Student: The target is the phosphocarrier protein HPr from a Clostridia bacterium: MIIRQLKIVNEAGLHARPAAMFVNLASKFKSSILVEKGDDVYNAKSLISILSSKIVKGDIINLIIEGEDEELAEKALTSLIENML

The starting antibody Fv, numbered sequentially along each chain, is: VH: QVQLVQSGGEVKKPGASVKVSCKASGYTFTKYSISWVRQAPGQGLEWMGWIQPLLGKTNYEQKFQGRVTMTTDTSTGTAYMELRSLTSDDTAVYYCARRIVVKLISGHWEQKYVWGQGTTVTVSS VL: DIQLTQSPDSLAVSLGERATINCKSSQSLLRSSDQKNVLAWYQQKPGQPPKLLIYWGSNRASGVPDRFSGSGSGTDFTLTISSLQAEDVAVYYCQQLYSYPLTFGGGTKVDIK

Folding the sequences together gives this model.
Amino acid sequence: MIIRQLKIVNEAGLHARPAAMFVNLASKFKSSILVEKGDDVYNAKSLISILSSKIVKGDIINLIIEGEDEELAEKALTSLIENML
Amino acid sequence: QVQLVQSGGEVKKPGASVKVSCKASGYTFTKYSISWVRQAPGQGLEWMGWIQPLLGKTNYEQKFQGRVTMTTDTSTGTAYMELRSLTSDDTAVYYCARRIVVKLISGHWEQKYVWGQGTTVTVSS
Amino acid sequence: DIQLTQSPDSLAVSLGERATINCKSSQSLLRSSDQKNVLAWYQQKPGQPPKLLIYWGSNRASGVPDRFSGSGSGTDFTLTISSLQAEDVAVYYCQQLYSYPLTFGGGTKVDIK
């Protein structure tokens, strides 16, 4: 299990196209992938779940990744979030 | 504080099924997976599998594939492990266990491993 | 599957003396993303669940006495009890959490000599 704390830096947060890009990438991995914001957790592989999180620029989130490909998933999702426009 | 409280011991006949419960408290139930581990009398620890409560995703050790079903009830914060087609080789103490991660004031991450008290399942004719 | 081999199977040590338990993994447990060795050590007393002593190969869990220490990296790991106490009589297990299925070592029984 890997936990990675990230700050959302893109103007749109995890809404619209950025949310779809995130969910599509997360869905390629076999690991369970959750997004934590405050006390709430969201399914990183569900667009509806991610949109309901209302994650915006400046938010601090935790990626919680557990499974056989957790290391690959962490690297890919971290890179996407850090390079997201 | 994090606690895992298991259901009481059971005596079963060969061919029956057993369903062990594990009630979790003191944390967000859906955040972490729950593992099941068993220990036959005088033997070592054997990992059976885990379930992620939010996703319902399971990962079973191959030995138990087809005989075990792990489920959760998120409304009560309870995990279940059902083992079917019991034999005398299934006589063991069954544990639920949870790996949780806590961020310390120092900013470093710490892992905690919380175990239930165990549930003795005896399979005898 | 990752196999863990513990040695010795049993160990008798005089009170106040050093106890050393080894765990050898069939493959490296060093996770490249964060340089953590994904190995835990547990203590188990009769009739009780296992208790976490060490996580990530060398990190002592909260509330564990500082006479317990973990060392090693990659495939070779050691649990050391620097001064054995009467309450340390137990069976000790290593566990890898690097890859599925998660696996345990066979255990090391520690007794007073």

Tutor: Every structure and effect here comes from a computed prediction rather than a measurement.

Student: Will heavy Leu55Asp let the binder engage the target more strongly?

Tutor: No, far less strongly, by prediction. Leu55, in CDR-H2, rests against target Ser32, Leu34 and Asn43, whereas the variant finds no reliable pose. Trading that packing for a charge seems costly in these surroundings. The starting design remains the reference.

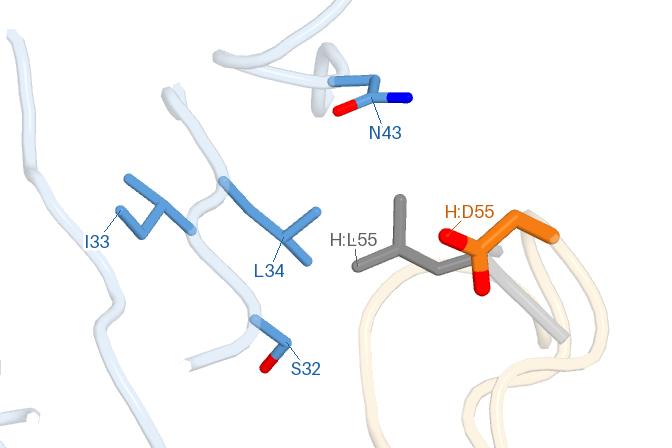
Heavy Leu55Asp is overlaid on the reference pose near target Ser32, Leu34 and Asn43, with the old side chain gray, the new one orange and target residues blue. Each close-up shows one of several predicted models, with close polar atoms joined by dashes; a bond that most other predictions lack is treated as absent in the text.

Student: How would you describe the impact of heavy Ser33Arg/light Arg31Tyr?

Tutor: Strongly negative, most likely, so both are dropped. Heavy Ser33 hydrogen-bonds to target Glu66. Light Arg31 bonds to the target's Met1 backbone, packs against Ile2 and Glu71, and forms a salt bridge with Glu70. The variant has no dependable placement. Arginine may crowd the serine's site, and tyrosine cannot supply the salt bridge, but their effects cannot be separated.

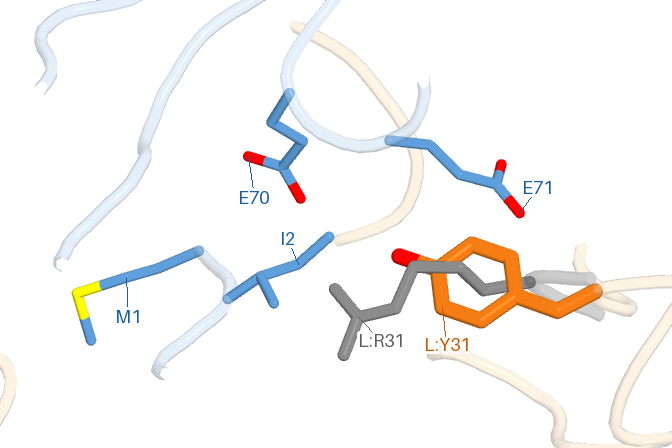
Light Arg31Tyr is overlaid near target Met1, Ile2, Glu70 and Glu71.

Student: Would you expect light Ser33Pro to destabilise the complex?

Tutor: Yes, probably severely, and we keep serine. This CDR-L1 residue makes a backbone hydrogen bond to Glu71, on a target helix. Proline lacks a backbone NH and restricts the loop, which may explain why no convincing pose emerges.

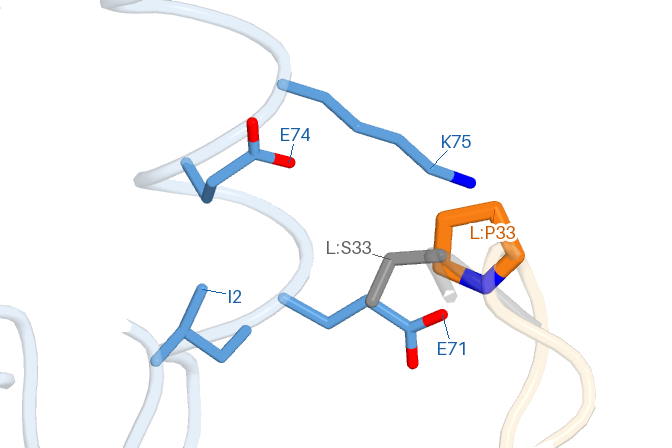
Light Ser33Pro is overlaid near target Ile2, Glu71 and Glu74.

Student: Following heavy Trp50Leu/Gln52Arg, how does the binder compare with the reference?

Tutor: It is predicted to bind far worse, so the reference stands. Trp50 only grazes target Glu66, and Gln52 brushes target Ser32 and Leu34, yet the variant's placement becomes uncertain. Such faint contacts hardly explain this; the residues may help shape CDR-H2.

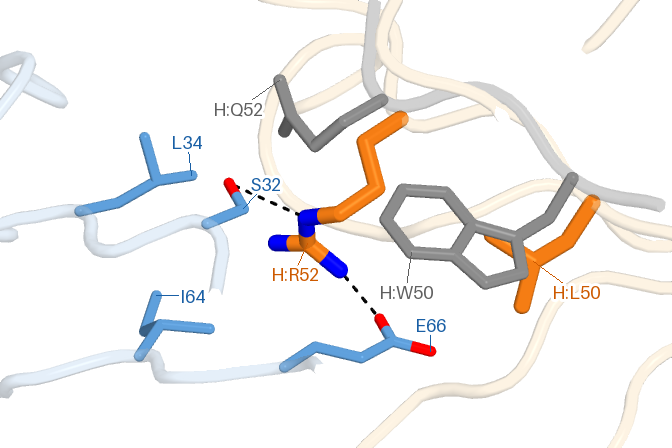
Heavy Trp50Leu/Gln52Arg is shown with target Ser32, Leu34 and Glu66.

Student: Should light Gly57Ala go into affinity maturation?

Tutor: Yes; it seems to boost predicted binding, and the variant becomes the reference. Neither residue at this CDR-L2 position touches the target consistently, so contacts offer no explanation. Alanine might steady the loop by limiting backbone freedom.

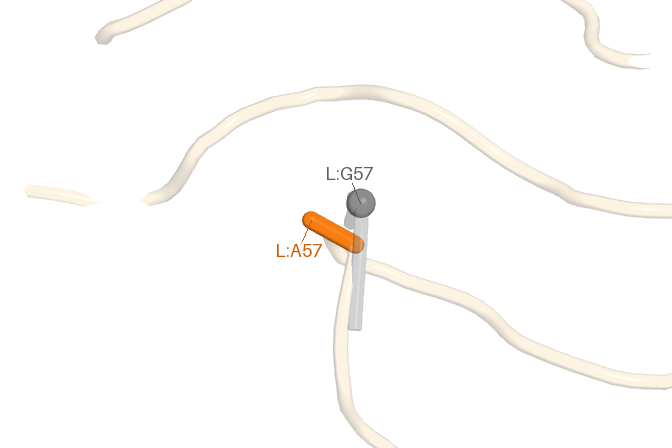
Light Gly57Ala is shown with no target residue close enough to draw.

Student: Will heavy Leu54Val strengthen the binder's hold?

Tutor: No, the modelled hold is weaker, so leucine stays. Leu54 lies against Leu34 and Tyr42 on the target's strands, while valine reaches only Leu34. Heavy Lys57 also loses its packing with target Ser32. The shorter side chain apparently covers too little of this surface.

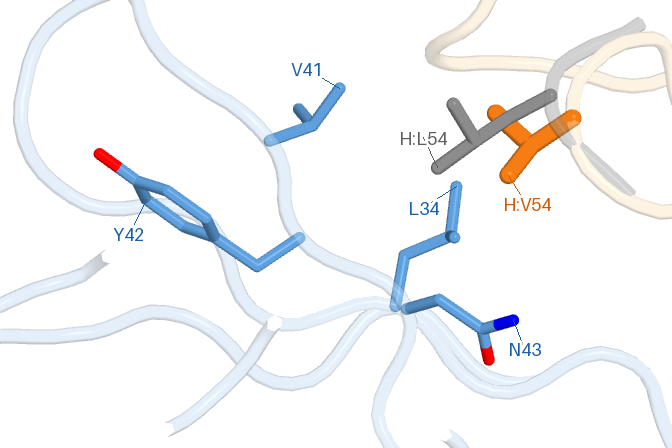
Heavy Leu54Val is shown with target Leu34, Val41, Tyr42 and Asn43.

Student: What impact does heavy Val101Thr/light Ser32Gly have?

Tutor: Most likely a very negative one, and neither is kept. Val101, in CDR-H3, sits against target Met1 and Ile3, and light Ser32 bonds to target Glu71 through both backbone and side chain. No trustworthy pose remains. Threonine brings a hydroxyl to a greasy patch and glycine may loosen CDR-L1; either could be responsible.

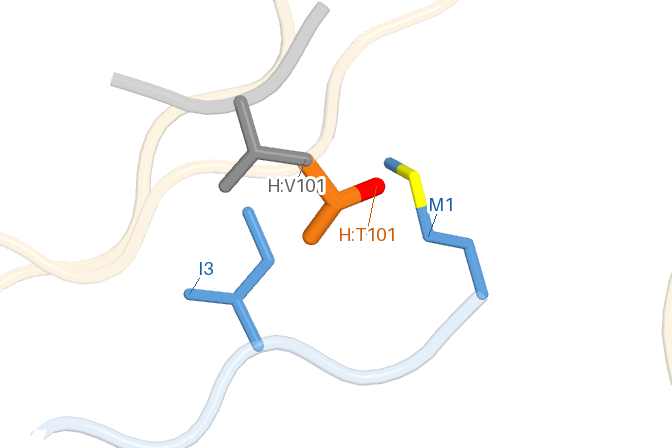
Heavy Val101Thr is overlaid near target Met1 and Ile3.

Student: Would light Tyr100Arg destabilise the complex?

Tutor: Yes, greatly, according to the prediction, so tyrosine stays. Its ring, in CDR-L3, lies against the target loop at Gly67 and Glu68, and the arginine variant has no clear pose. Despite the nearby acids, a flat ring seems to suit this spot better than a flexible positive side chain.

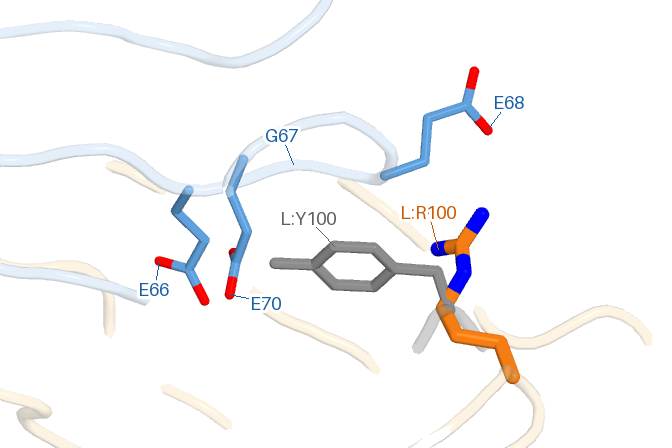
Light Tyr100Arg is shown with target Glu66, Gly67, Glu68 and Glu70.

Student: How does heavy Tyr32Phe compare with the reference?

Tutor: It is expected to bind better and becomes the new reference. Both rings pack against target Met1 from CDR-H1, and heavy Lys103 gains packing with target Gln5. The hydroxyl looks dispensable, and a less polar ring may suit methionine better.

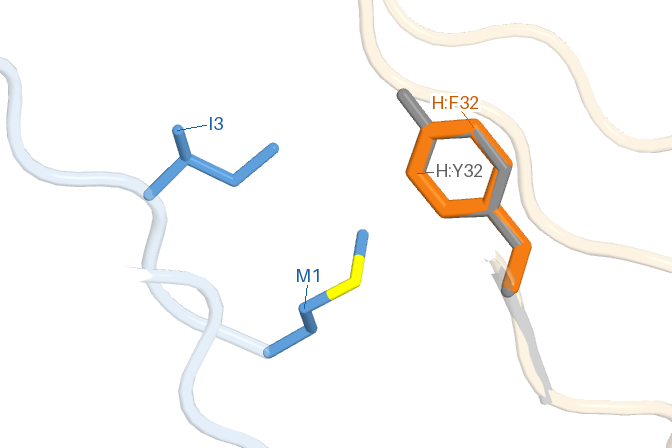
Heavy Tyr32Phe is shown with target Met1 and Ile3.

Student: Should heavy Leu55Asp/Lys57Asn be taken forward?

Tutor: Yes; predicted binding improves greatly, making this the reference. Asp55 exchanges leucine's packing for a hydrogen bond to target Ser32. Asn57 keeps lysine's bond to the target's Lys30 backbone and also bonds to Ser32. Heavy Gln52 gains packing with that serine, and heavy Leu54 with target Asn43.

Leu55Asp alone fared badly in the first round, so the two short polar residues may work as a pair. However, Lys57Asn is untested alone, and the reference has changed since then.

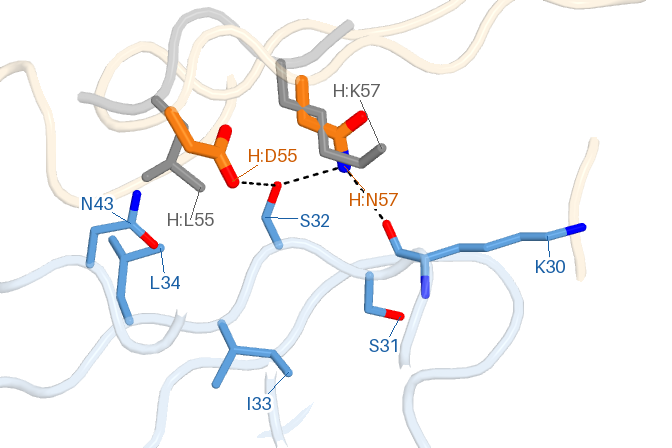
Heavy Leu55Asp/Lys57Asn is shown with target Lys30, Ser32, Leu34 and Asn43.

Student: Will heavy Asn57Leu make the binder engage more strongly?

Tutor: No, the computed binding is far weaker, and asparagine stays. Leucine leans on target Ser31 and Ser32 but makes neither hydrogen bond. Heavy Gln52 also loses packing with target Leu34, and heavy Lys103 with target Gln5. This position appears to need a polar group.

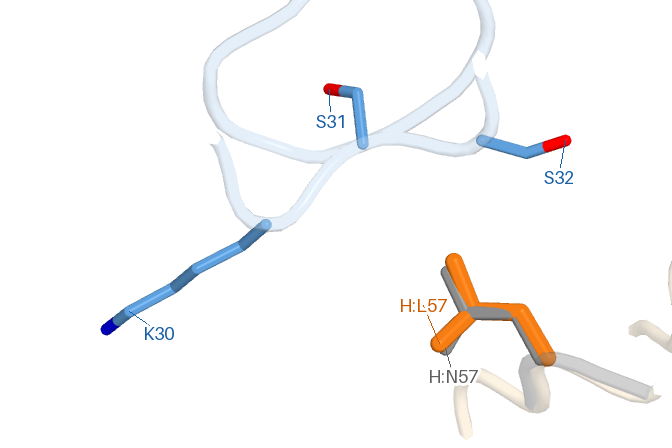
Heavy Asn57Leu is shown with target Lys30, Ser31 and Ser32.

Student: How would you describe the effect of heavy Leu54Phe/light Tyr100Arg?

Tutor: Negative, most likely, so we keep neither. The binder adopts a different pose. Where Leu54 covered target Leu34, Val41, Tyr42 and Asn43, phenylalanine meets target Gln5 and Ile60. Position 100 leaves target Gly67 and Glu68 for salt bridges with Asp39 and Asp40. These new contacts apparently fail to repay those lost. Tyr100Arg was already harmful alone, so phenylalanine's share is unclear.

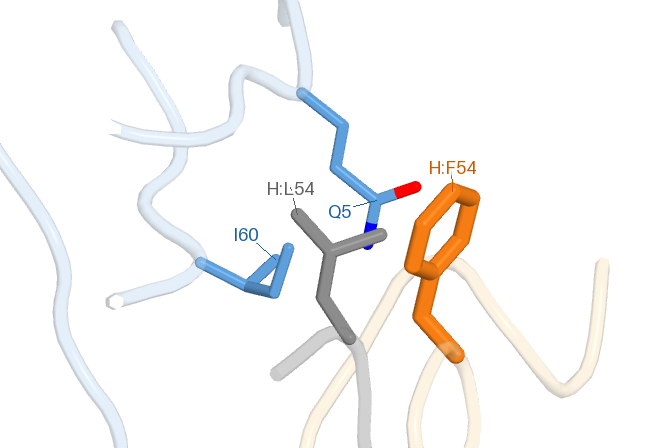
Heavy Leu54Phe is shown near target Gln5 and Ile60, with the old binder overlaid on the new pose.

Student: Do you expect heavy Asp55Ser/Lys103Leu to destabilise the complex?

Tutor: Yes, probably by a wide margin, so the reference holds. Ser55 only skims target Ser32 and Asn43, and both positions 55 and 57 lose their hydrogen bonds to Ser32. Leu103 has only faint contact with target Gln5, where lysine bonded and packed. Disruption around Ser32 is a plausible cause, though neither replacement is isolated.

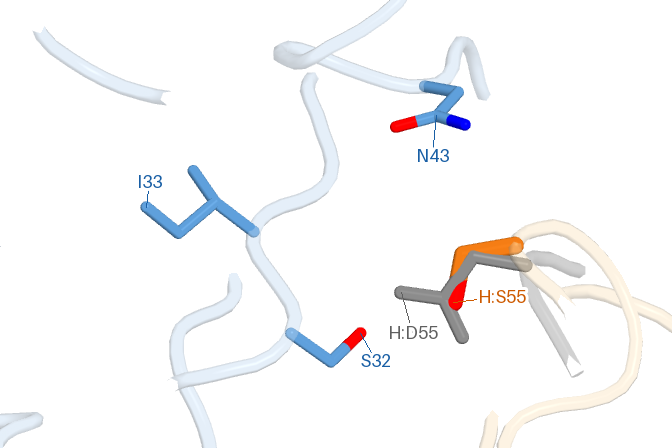
Heavy Asp55Ser is shown with target Ser32, Ile33 and Asn43.

Student: After heavy Val102Pro/light Ser99Gly, how does the binder compare?

Tutor: It binds better in the prediction, and both enter the reference. Neither CDR3 position contacts the target steadily before or after, so the gain is unexplained, though loop shape may contribute. Heavy Lys103 even loses its bond and packing with target Gln5, suggesting that these are dispensable.

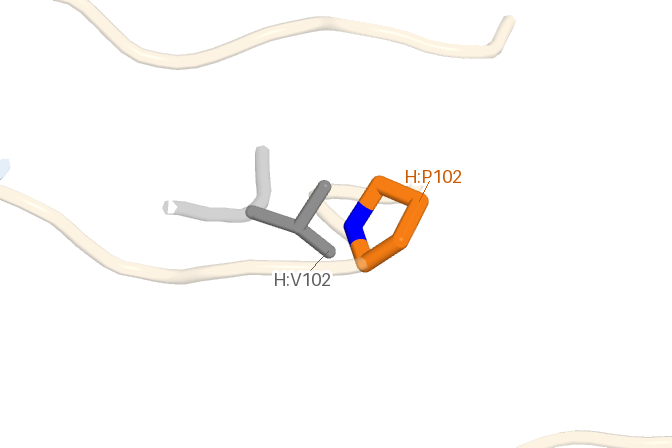
Heavy Val102Pro is shown with no target residue close enough to draw.

Student: Should light Ser32His go into affinity maturation?

Tutor: It is optional; predicted binding is about the same, and the reference keeps serine. Histidine loses the side-chain hydrogen bond to target Glu71 but preserves the backbone one, which may be the more important.

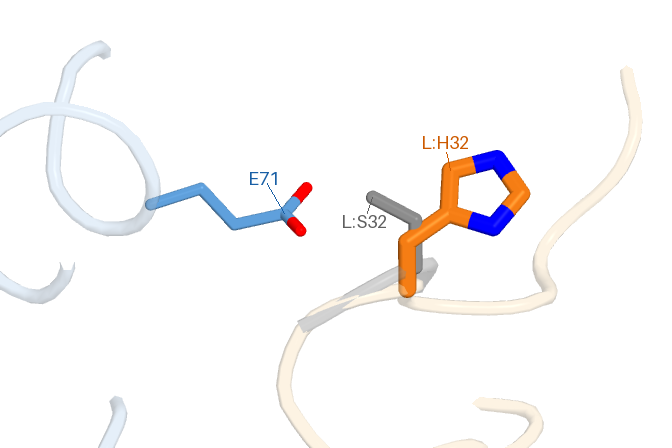
Light Ser32His is shown with target Glu71.

Student: Will heavy Leu104Pro let the binder engage more strongly?

Tutor: No, about as strongly in the model, so leucine stays. It only brushes target Gln5, and proline makes no lasting contact, so there seems little to lose here.

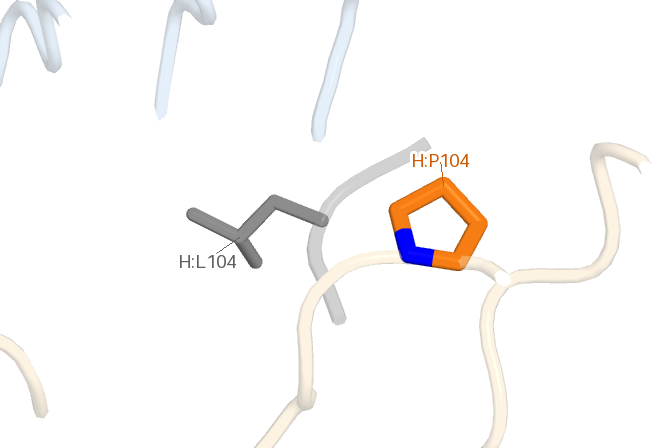
Heavy Leu104Pro is shown with no target residue close enough to draw.

Student: Which design is best overall?

Tutor: The one carrying heavy Tyr32Phe/Leu55Asp/Lys57Asn/Val102Pro and light Gly57Ala/Ser99Gly. It has a confidently modelled interface and is predicted to bind far better than the start: VH: QVQLVQSGGEVKKPGASVKVSCKASGYTFTKFSISWVRQAPGQGLEWMGWIQPLDGNTNYEQKFQGRVTMTTDTSTGTAYMELRSLTSDDTAVYYCARRIVPKLISGHWEQKYVWGQGTTVTVSS VL: DIQLTQSPDSLAVSLGERATINCKSSQSLLRSSDQKNVLAWYQQKPGQPPKLLIYWASNRASGVPDRFSGSGSGTDFTLTISSLQAEDVAVYYCQQLYGYPLTFGGGTKVDIK

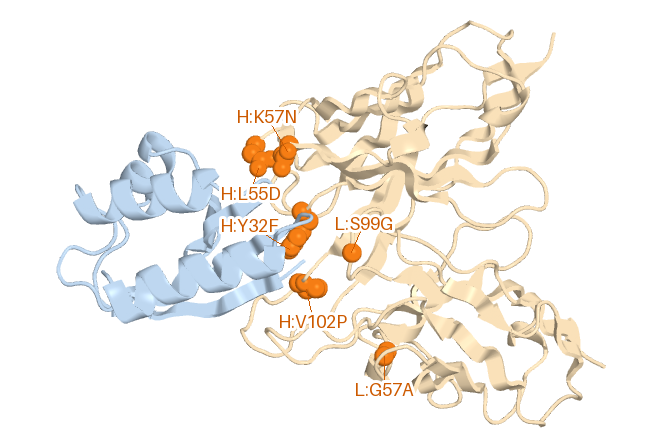
The final complex has the target in pale blue, the binder in pale orange and the changed side chains as orange spheres.

Student: What does this target want from a binder?

Tutor: The predictions favor short polar residues at heavy 55 and 57, with aspartate and asparagine bonding to target Ser32 and asparagine to the Lys30 backbone. Beside them, heavy 54 suits a leucine that spans target Leu34 and Val41 through Asn43. Target Met1 and Ile3 take hydrophobic cover from heavy Phe32, Val101 and Trp109.

The target's acids are met by heavy Lys31 at Glu36, heavy Ser33 at Glu66, light Arg31 at Glu70, and the backbone of light 32 and 33 at Glu71. Light 100 favors an aromatic ring against target Gly67 and Glu68.

The predictions argue against proline at light 33, arginine at light 100, valine at heavy 54, leucine at heavy 57, and aspartate at heavy 55 while lysine remains at 57. They leave some freedom in the side chains at light 32 and heavy 104.